User: Which surface of the target does this minibinder cover? The target is a surface-adhesin protein E-like domain-containing protein from Methylotenera.

Target sequence: MRKFIMIVLAVWSSLAQAEWTMIQTNDNGNMYIDFGSVQRTAGLVTVSTLSDYYVQQAKGELSSQWLELHDCKNKKFKALSIQYYADNMAKGAVLTTYRLPEAETGWSDVVPYSIGELKANVICSR

Starting binder, 66 residues: MEKEIRKLIKELQKKFGKGIAADYRENKLQGEHRVFIRKEETNDIIALVRGLTKKALIKAMKKKLQ

The predicted pose of the binder on its target:
Amino acid sequence: MRKFIMIVLAVWSSLAQAEWTMIQTNDNGNMYIDFGSVQRTAGLVTVSTLSDYYVQQAKGELSSQWLELHDCKNKKFKALSIQYYADNMAKGAVLTTYRLPEAETGWSDVVPYSIGELKANVICSR
Amino acid sequence: MEKEIRKLIKELQKKFGKGIAADYRENKLQGEHRVFIRKEETNDIIALVRGLTKKALIKAMKKKLQ
């Protein structure tokens, strides 16, 4: 009976974790995708991404987690939510949360030859 | 260019109306300058204006004001 309780706790912990895969690094930090969060519907892809900074940013954050919606066919994307964290890797206090725009507008073009294009290519190839 | 961005932020807030705030954020990791136009009460994003340089951001902000 006690052994089954320990097994249940281990399973619960696994279901709660994001698995961040680094896809880009530069002098300012690292960018990650949680590929386990990918959901695909009718040419649209939702996915969680993480920007993790080496240096505290102007508003006090060390990381930000984005829930992104990608239109892979038209090479557009938008943020559904953004959370800014006090610590690296989406840890610590949530400093600010931005939510999905009320208006239908909010799509951004994926800029060719940008870090955003690298991200979109990885997201849309899977 | 910061003075111009602050001026355009005030103009965007006025255009979008009561209860609207606009936040400038630089994302050095992605090399982007962004202005988040949001409902102040809920932080709902109404629009996102972006540019790879401050000059490009200013151009995009002026277009959004049209």

Reply: It covers a face of strands rich in aromatics, including target Y53, W66, F77, Y84 and Y98, along with the neighboring loops. Every structure and binding effect here is a computed prediction, and none is measured.

User: Are binder swaps R to Q at position 34 and L to Y at position 52 likely to make it stickier?

Reply: Yes, likely much stickier, and both carry forward. Binder Q34, on strand 2, only grazes target W66, where arginine packed, while loop residue 52 stays against target V111. The pose shifts, and binder Q30 gains a hydrogen bond to target S51. The repositioning may matter, but neither swap can be credited alone.

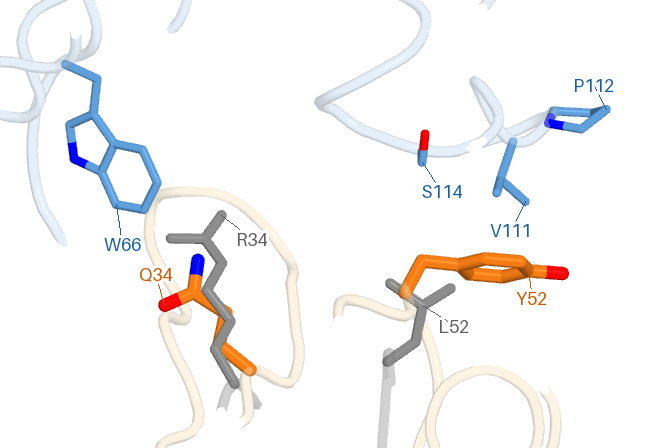
R to Q at position 34 and L to Y at position 52, with old side chains gray, new ones orange, and target residues, including W66 and V111, blue. The close-ups each come from a single predicted structure, whose polar contacts are dashed; a bond that most other predictions lack is treated as absent in the text.

User: With L to F at position 29 and E to R at position 32, would binding suffer?

Reply: Yes, predicted binding would suffer. In a shifted pose, binder loop residue 29 trades target S51 and Y53 for N26 and M31, perhaps because a rigid ring fits differently from leucine. Binder residue 32 stays marginal with either charge.

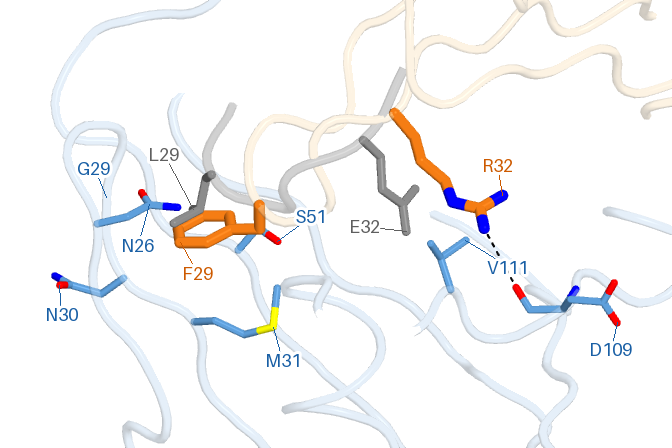
L to F at position 29 and E to R at position 32, with target N26, M31 and D109.

User: Do Q to G at position 30 and D to G at position 44 leave affinity intact?

Reply: No, predicted affinity drops sharply, and the mutant cannot be placed reliably. Binder Q30 lay against target M31 and W66 and hydrogen-bonded to S51, whereas binder D44 had no consistent partner. Glycine removes those side chains and may loosen both loops.

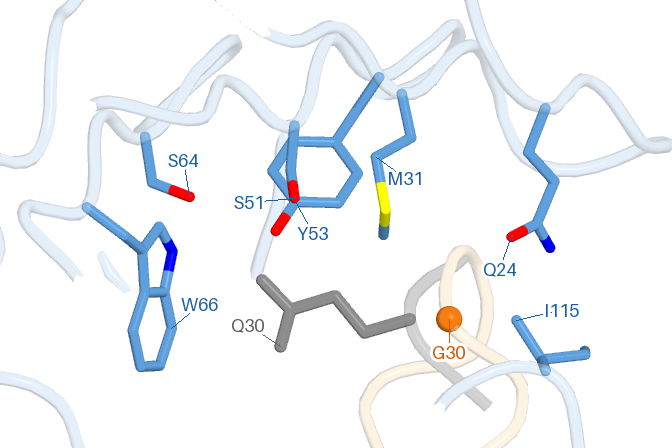
Q to G at position 30, with target M31, S51 and W66.

User: Do L to Y at position 29 and Q to R at position 30 strengthen binding?

Reply: No, modelled binding gets far weaker, with no dependable arrangement to inspect. Both original loop residues met target S51, so two larger side chains may crowd that spot.

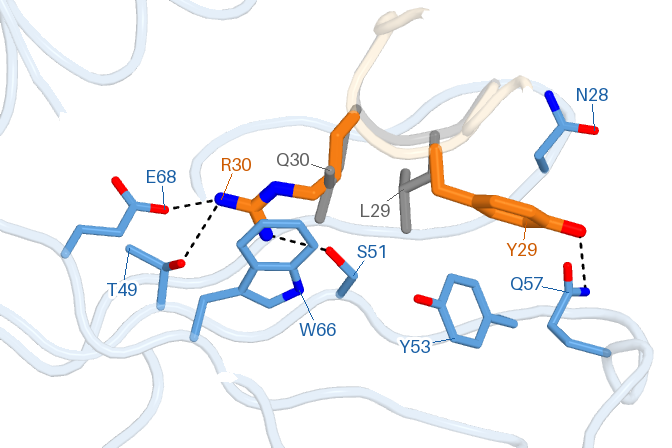
L to Y at position 29 and Q to R at position 30, with target S51 and Y53.

User: Are R to D at position 25 and Q to W at position 34 likely to make the binder stickier?

Reply: No, likely far less sticky. Binder R25, on strand 1, formed a salt bridge with target E61, and aspartate puts a like charge there, which probably repels. Binder W34 rests on target W66, but the pose moves and binder Q30 loses its bond to target S51.

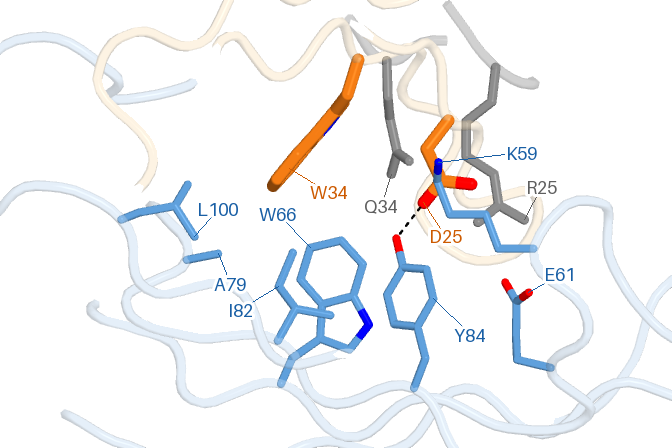
R to D at position 25 and Q to W at position 34, with target E61 and W66.

User: With G to K at position 31 and R to Y at position 38, would binding suffer?

Reply: No, predicted binding would actually improve, making this the best design so far. On strand 2, binder K31 lies against target I115, which glycine hardly reached. Binder R38 sat near the likewise positive target K59, whereas tyrosine hydrogen-bonds to that lysine and packs against target Y98. Added packing and relieved repulsion may both contribute.

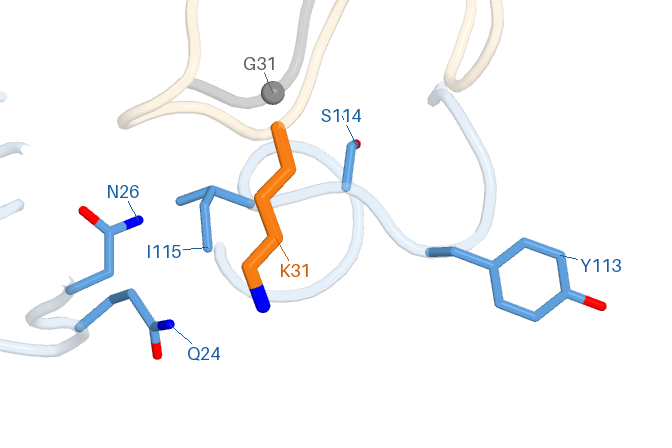
G to K at position 31, with target S114 and I115.

User: Do N to T at position 27 and L to V at position 29 leave affinity intact?

Reply: No, computed affinity drops steeply. Binder T27 loses asparagine's hydrogen bond to target Y53. Binder V29 keeps the backbone bond to target N26 but gives up N30, M31 and S51, suggesting that valine is too short.

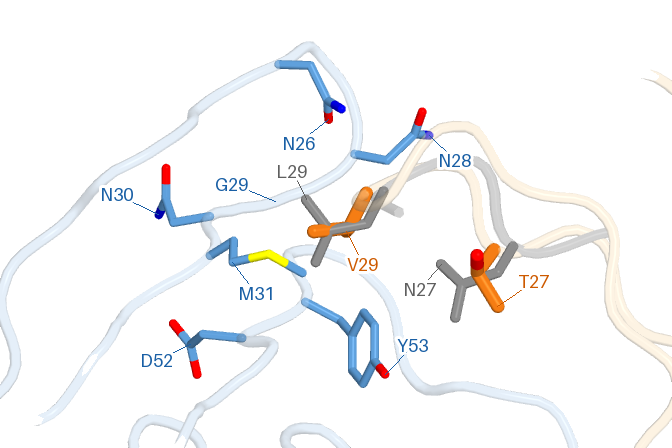
N to T at position 27 and L to V at position 29, with target N26, M31 and Y53.

User: Does D to W at position 44 strengthen binding?

Reply: No, predicted binding stays about the same, so aspartate remains. Either side chain in this binder loop leans on target P101, and the large ring finds no additional partner.

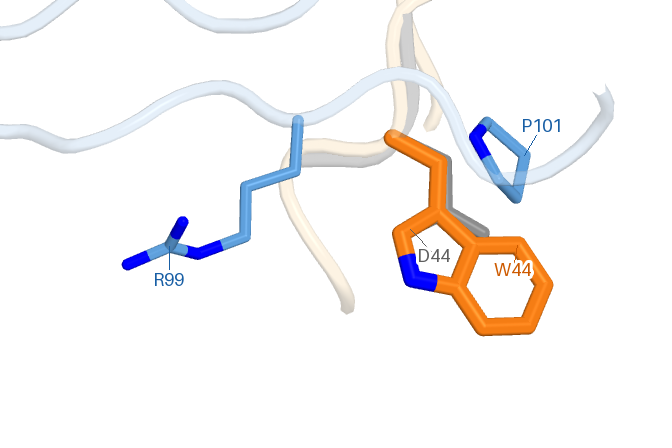
D to W at position 44, with target R99 and P101.

User: Is Y to N at position 52 likely to make the binder stickier?

Reply: No, likely unchanged, and tyrosine stays. Binder Y52 now sits against target Y113, while asparagine meets target V111 and hydrogen-bonds to the P112 backbone. The two sets of contacts seem interchangeable.

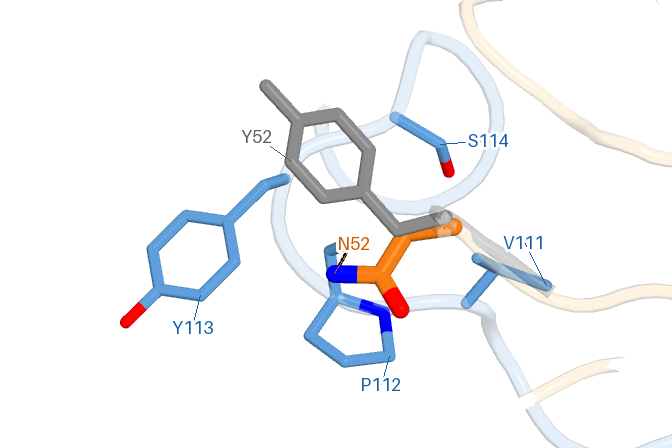
Y to N at position 52, with target V111, P112 and Y113.

User: With L to W at position 29 and Q to W at position 30, would binding suffer?

Reply: Yes, it is expected to suffer badly, and the binder's placement becomes uncertain. The original pair made backbone bonds to target N26 and I115, and two tryptophans are plausibly too bulky for such a close approach.

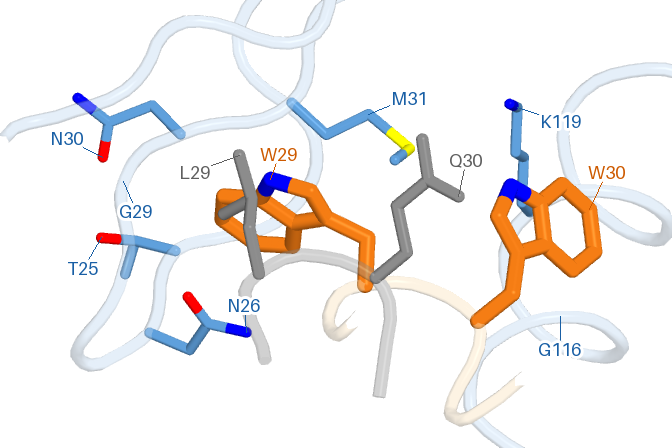
L to W at position 29 and Q to W at position 30, with target N26 and M31.

User: Do K to G at position 31 and R to K at position 50 leave affinity intact?

Reply: No, predicted affinity drops greatly. Glycine gives up most contact with target I115. On strand 3, binder K50 still touches target F77 but lacks arginine's packing with V111 and hydrogen bonds to S108 and the D109 backbone. Positive charge alone apparently cannot preserve those contacts.

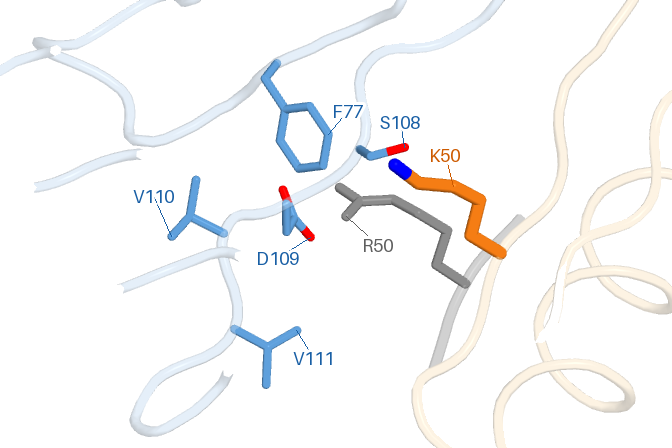
R to K at position 50, with target F77, S108 and D109.

User: Does N to R at position 43 strengthen binding?

Reply: No, modelled binding stays about level, so asparagine remains. This binder loop residue switches its hydrogen bond from the target T97 backbone to T96. It keeps its packing with target Y98 and backbone pairing with R99, which may matter more.

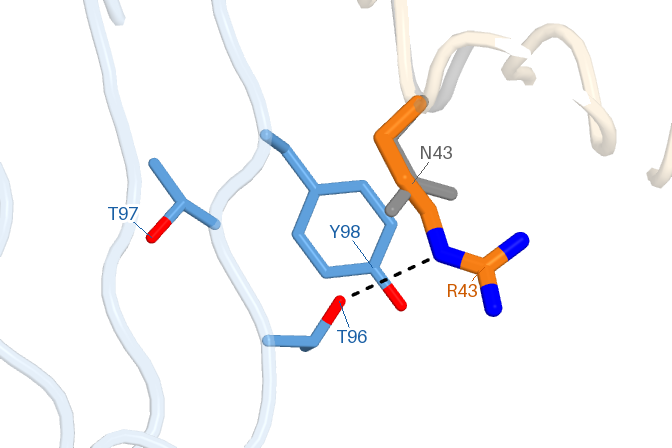
N to R at position 43, with target T96, T97 and Y98.

User: Are L to Y at position 29 and L to F at position 48 likely to make the binder stickier?

Reply: No, likely much less sticky. The local contacts don't explain it: binder Y29 keeps leucine's partners and adds hydrogen bonds, while binder F48 trades target F77 for I82 and gains a backbone bond to S108. The cost may lie elsewhere, as binder R25 and N27 lose their links to target E61 and Y53.

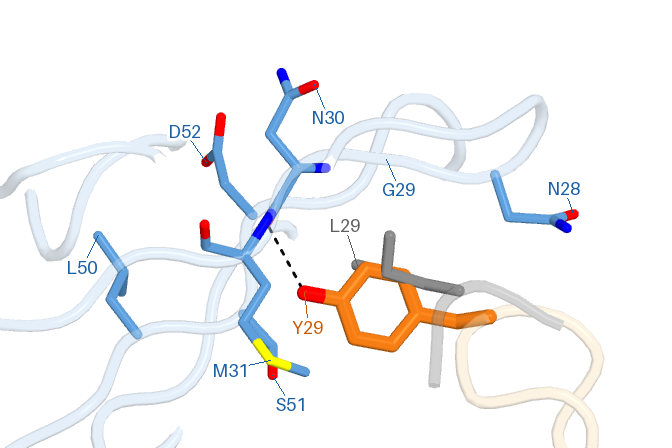
L to Y at position 29, with target N30, M31 and S51.

User: With I to H at position 46 and L to I at position 48, would binding suffer?

Reply: No, it is predicted to hold steady, though neither swap is kept. Binder residue 46 scarcely meets the target either way. Binder I48 only brushes target W66, where leucine packed, but binder F36 picks up that contact, possibly compensating.

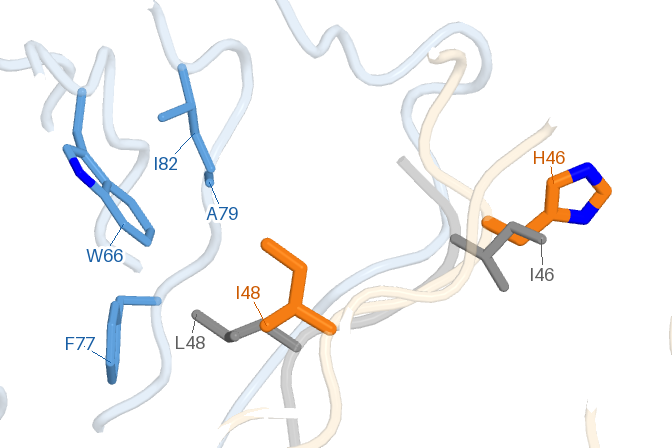
I to H at position 46 and L to I at position 48, with target W66 and F77.

User: Do R to A at position 25 and L to F at position 29 leave affinity intact?

Reply: No, computed affinity drops heavily, and no trustworthy pose emerges. Alanine cannot form the salt bridge to target E61, and phenylalanine may disturb leucine's fit around target S51 and Y53.

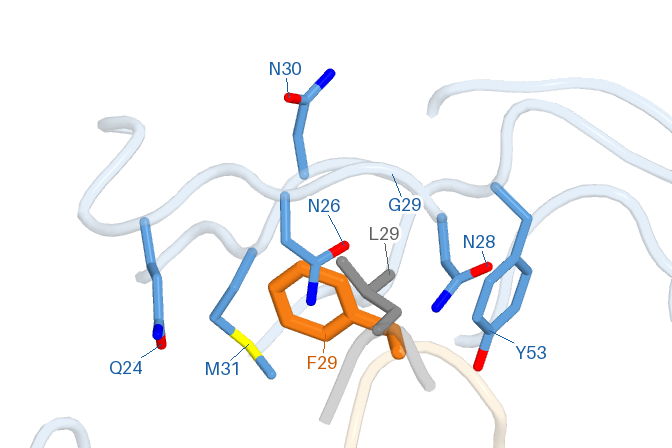
L to F at position 29, with target N26, M31 and Y53.

User: Does R to F at position 50 strengthen binding?

Reply: Yes, it strengthens predicted binding, and this mutant becomes the best design so far. Binder F50 forgoes arginine's hydrogen bonds to target S108 and D109 and nestles against W66, F77, S108 and V111. This largely nonpolar patch seems to prefer an aromatic ring. Binder F36 also gains contact with target W66.

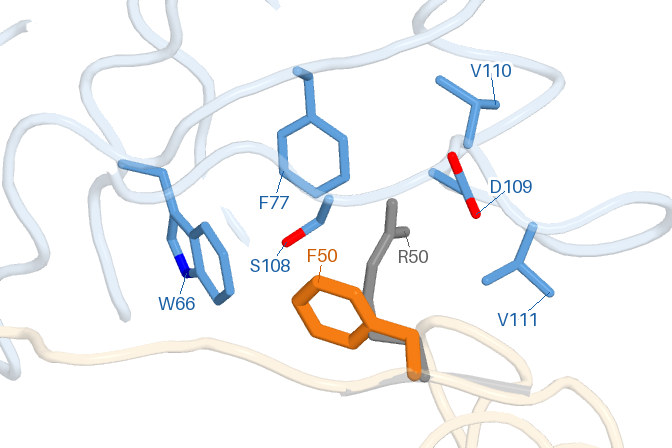
R to F at position 50, with target W66, F77, S108 and V111.

User: Are L to K at position 29 and N to H at position 43 likely to make the binder stickier?

Reply: No, likely less sticky. Binder K29 loses all of leucine's packing and makes just a backbone bond to target D27, perhaps because burying a charge is costly. Binder H43 retains the contacts with target Y98 and R99.

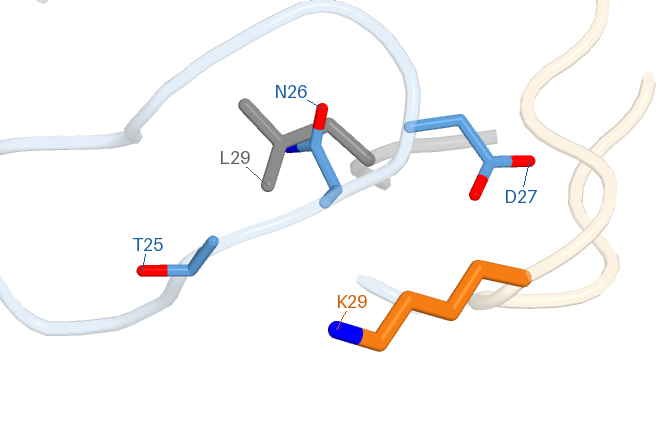
L to K at position 29, with the old binder laid onto the new pose, beside target N26 and D27.

User: With F to L at position 50 and G to F at position 51, would binding suffer?

Reply: Yes, modelled binding would suffer severely. Binder L50 keeps only target F77, suggesting that being nonpolar is not enough without the ring's reach. Binder F51 merely skims target V111, as glycine did, though replacing glycine could also strain the strand.

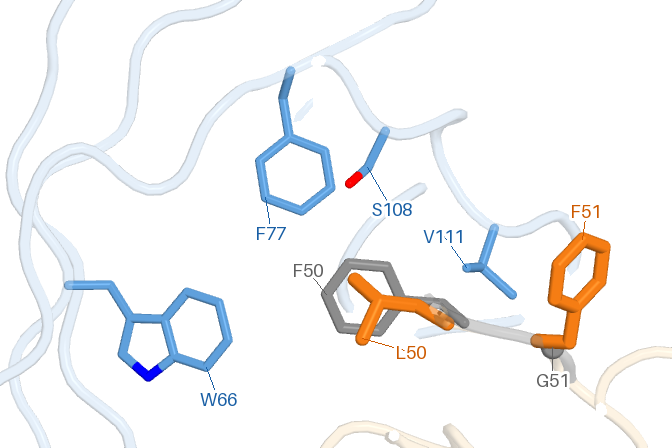
F to L at position 50 and G to F at position 51, with target W66, F77 and V111.

User: Do R to H at position 25 and F to M at position 36 leave affinity intact?

Reply: No, predicted affinity drops. Histidine, shorter and mostly neutral, loses the salt bridge to target E61. On strand 2, binder M36 keeps target Y98 but loses W66 and I82. Either loss could be responsible.

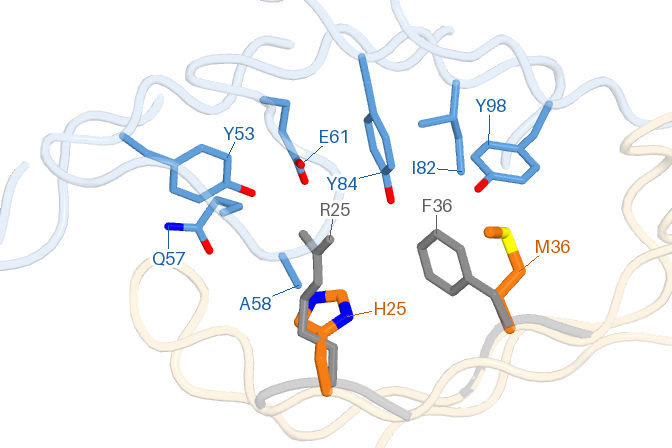
R to H at position 25 and F to M at position 36, with target E61, I82 and Y98.

User: Which design comes out best overall?

Reply: The one combining R to Q at position 34, L to Y at position 52, G to K at position 31, R to Y at position 38 and R to F at position 50. It is predicted to bind far better than the start, with a confidently modelled interface.

Final sequence: MEKEIRKLIKELQKKFGKGIAADYRENKLQKEHQVFIYKEETNDIIALVFGYTKKALIKAMKKKLQ

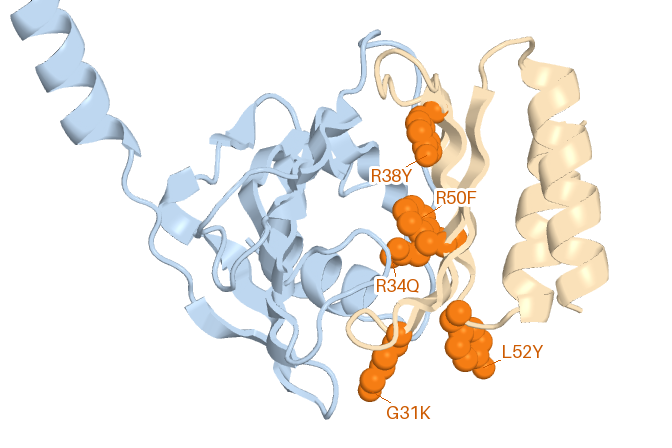
The whole final complex, with the target pale blue, the binder pale orange and side chains that differ from the start as orange spheres.

User: What does this target want from a binder?

Reply: The predictions favor aromatic packing across its strands: binder F50 against target W66, F77 and V111, and binder F36 and Y38 against target Y98. Only the gain from F50 is isolated by a single swap.

Beside that patch, they favor binder leucine at 29 and glutamine at 30 around target M31 and S51, with lysine at 31 reaching target I115. Every mutant replacing that leucine fares worse, although each carries a second swap. The favored polar links join binder R25 to target E61, binder N27 to target Y53, and the binder backbone at 43 and 45 to target R99. Binder positions 43, 44 and 52 tolerate the single swaps tried.

The predictions argue against aromatic, shorter or charged residues at binder position 29, glycine or bulk at 30, lysine or leucine at 50, and like charges beside target K59 or E61.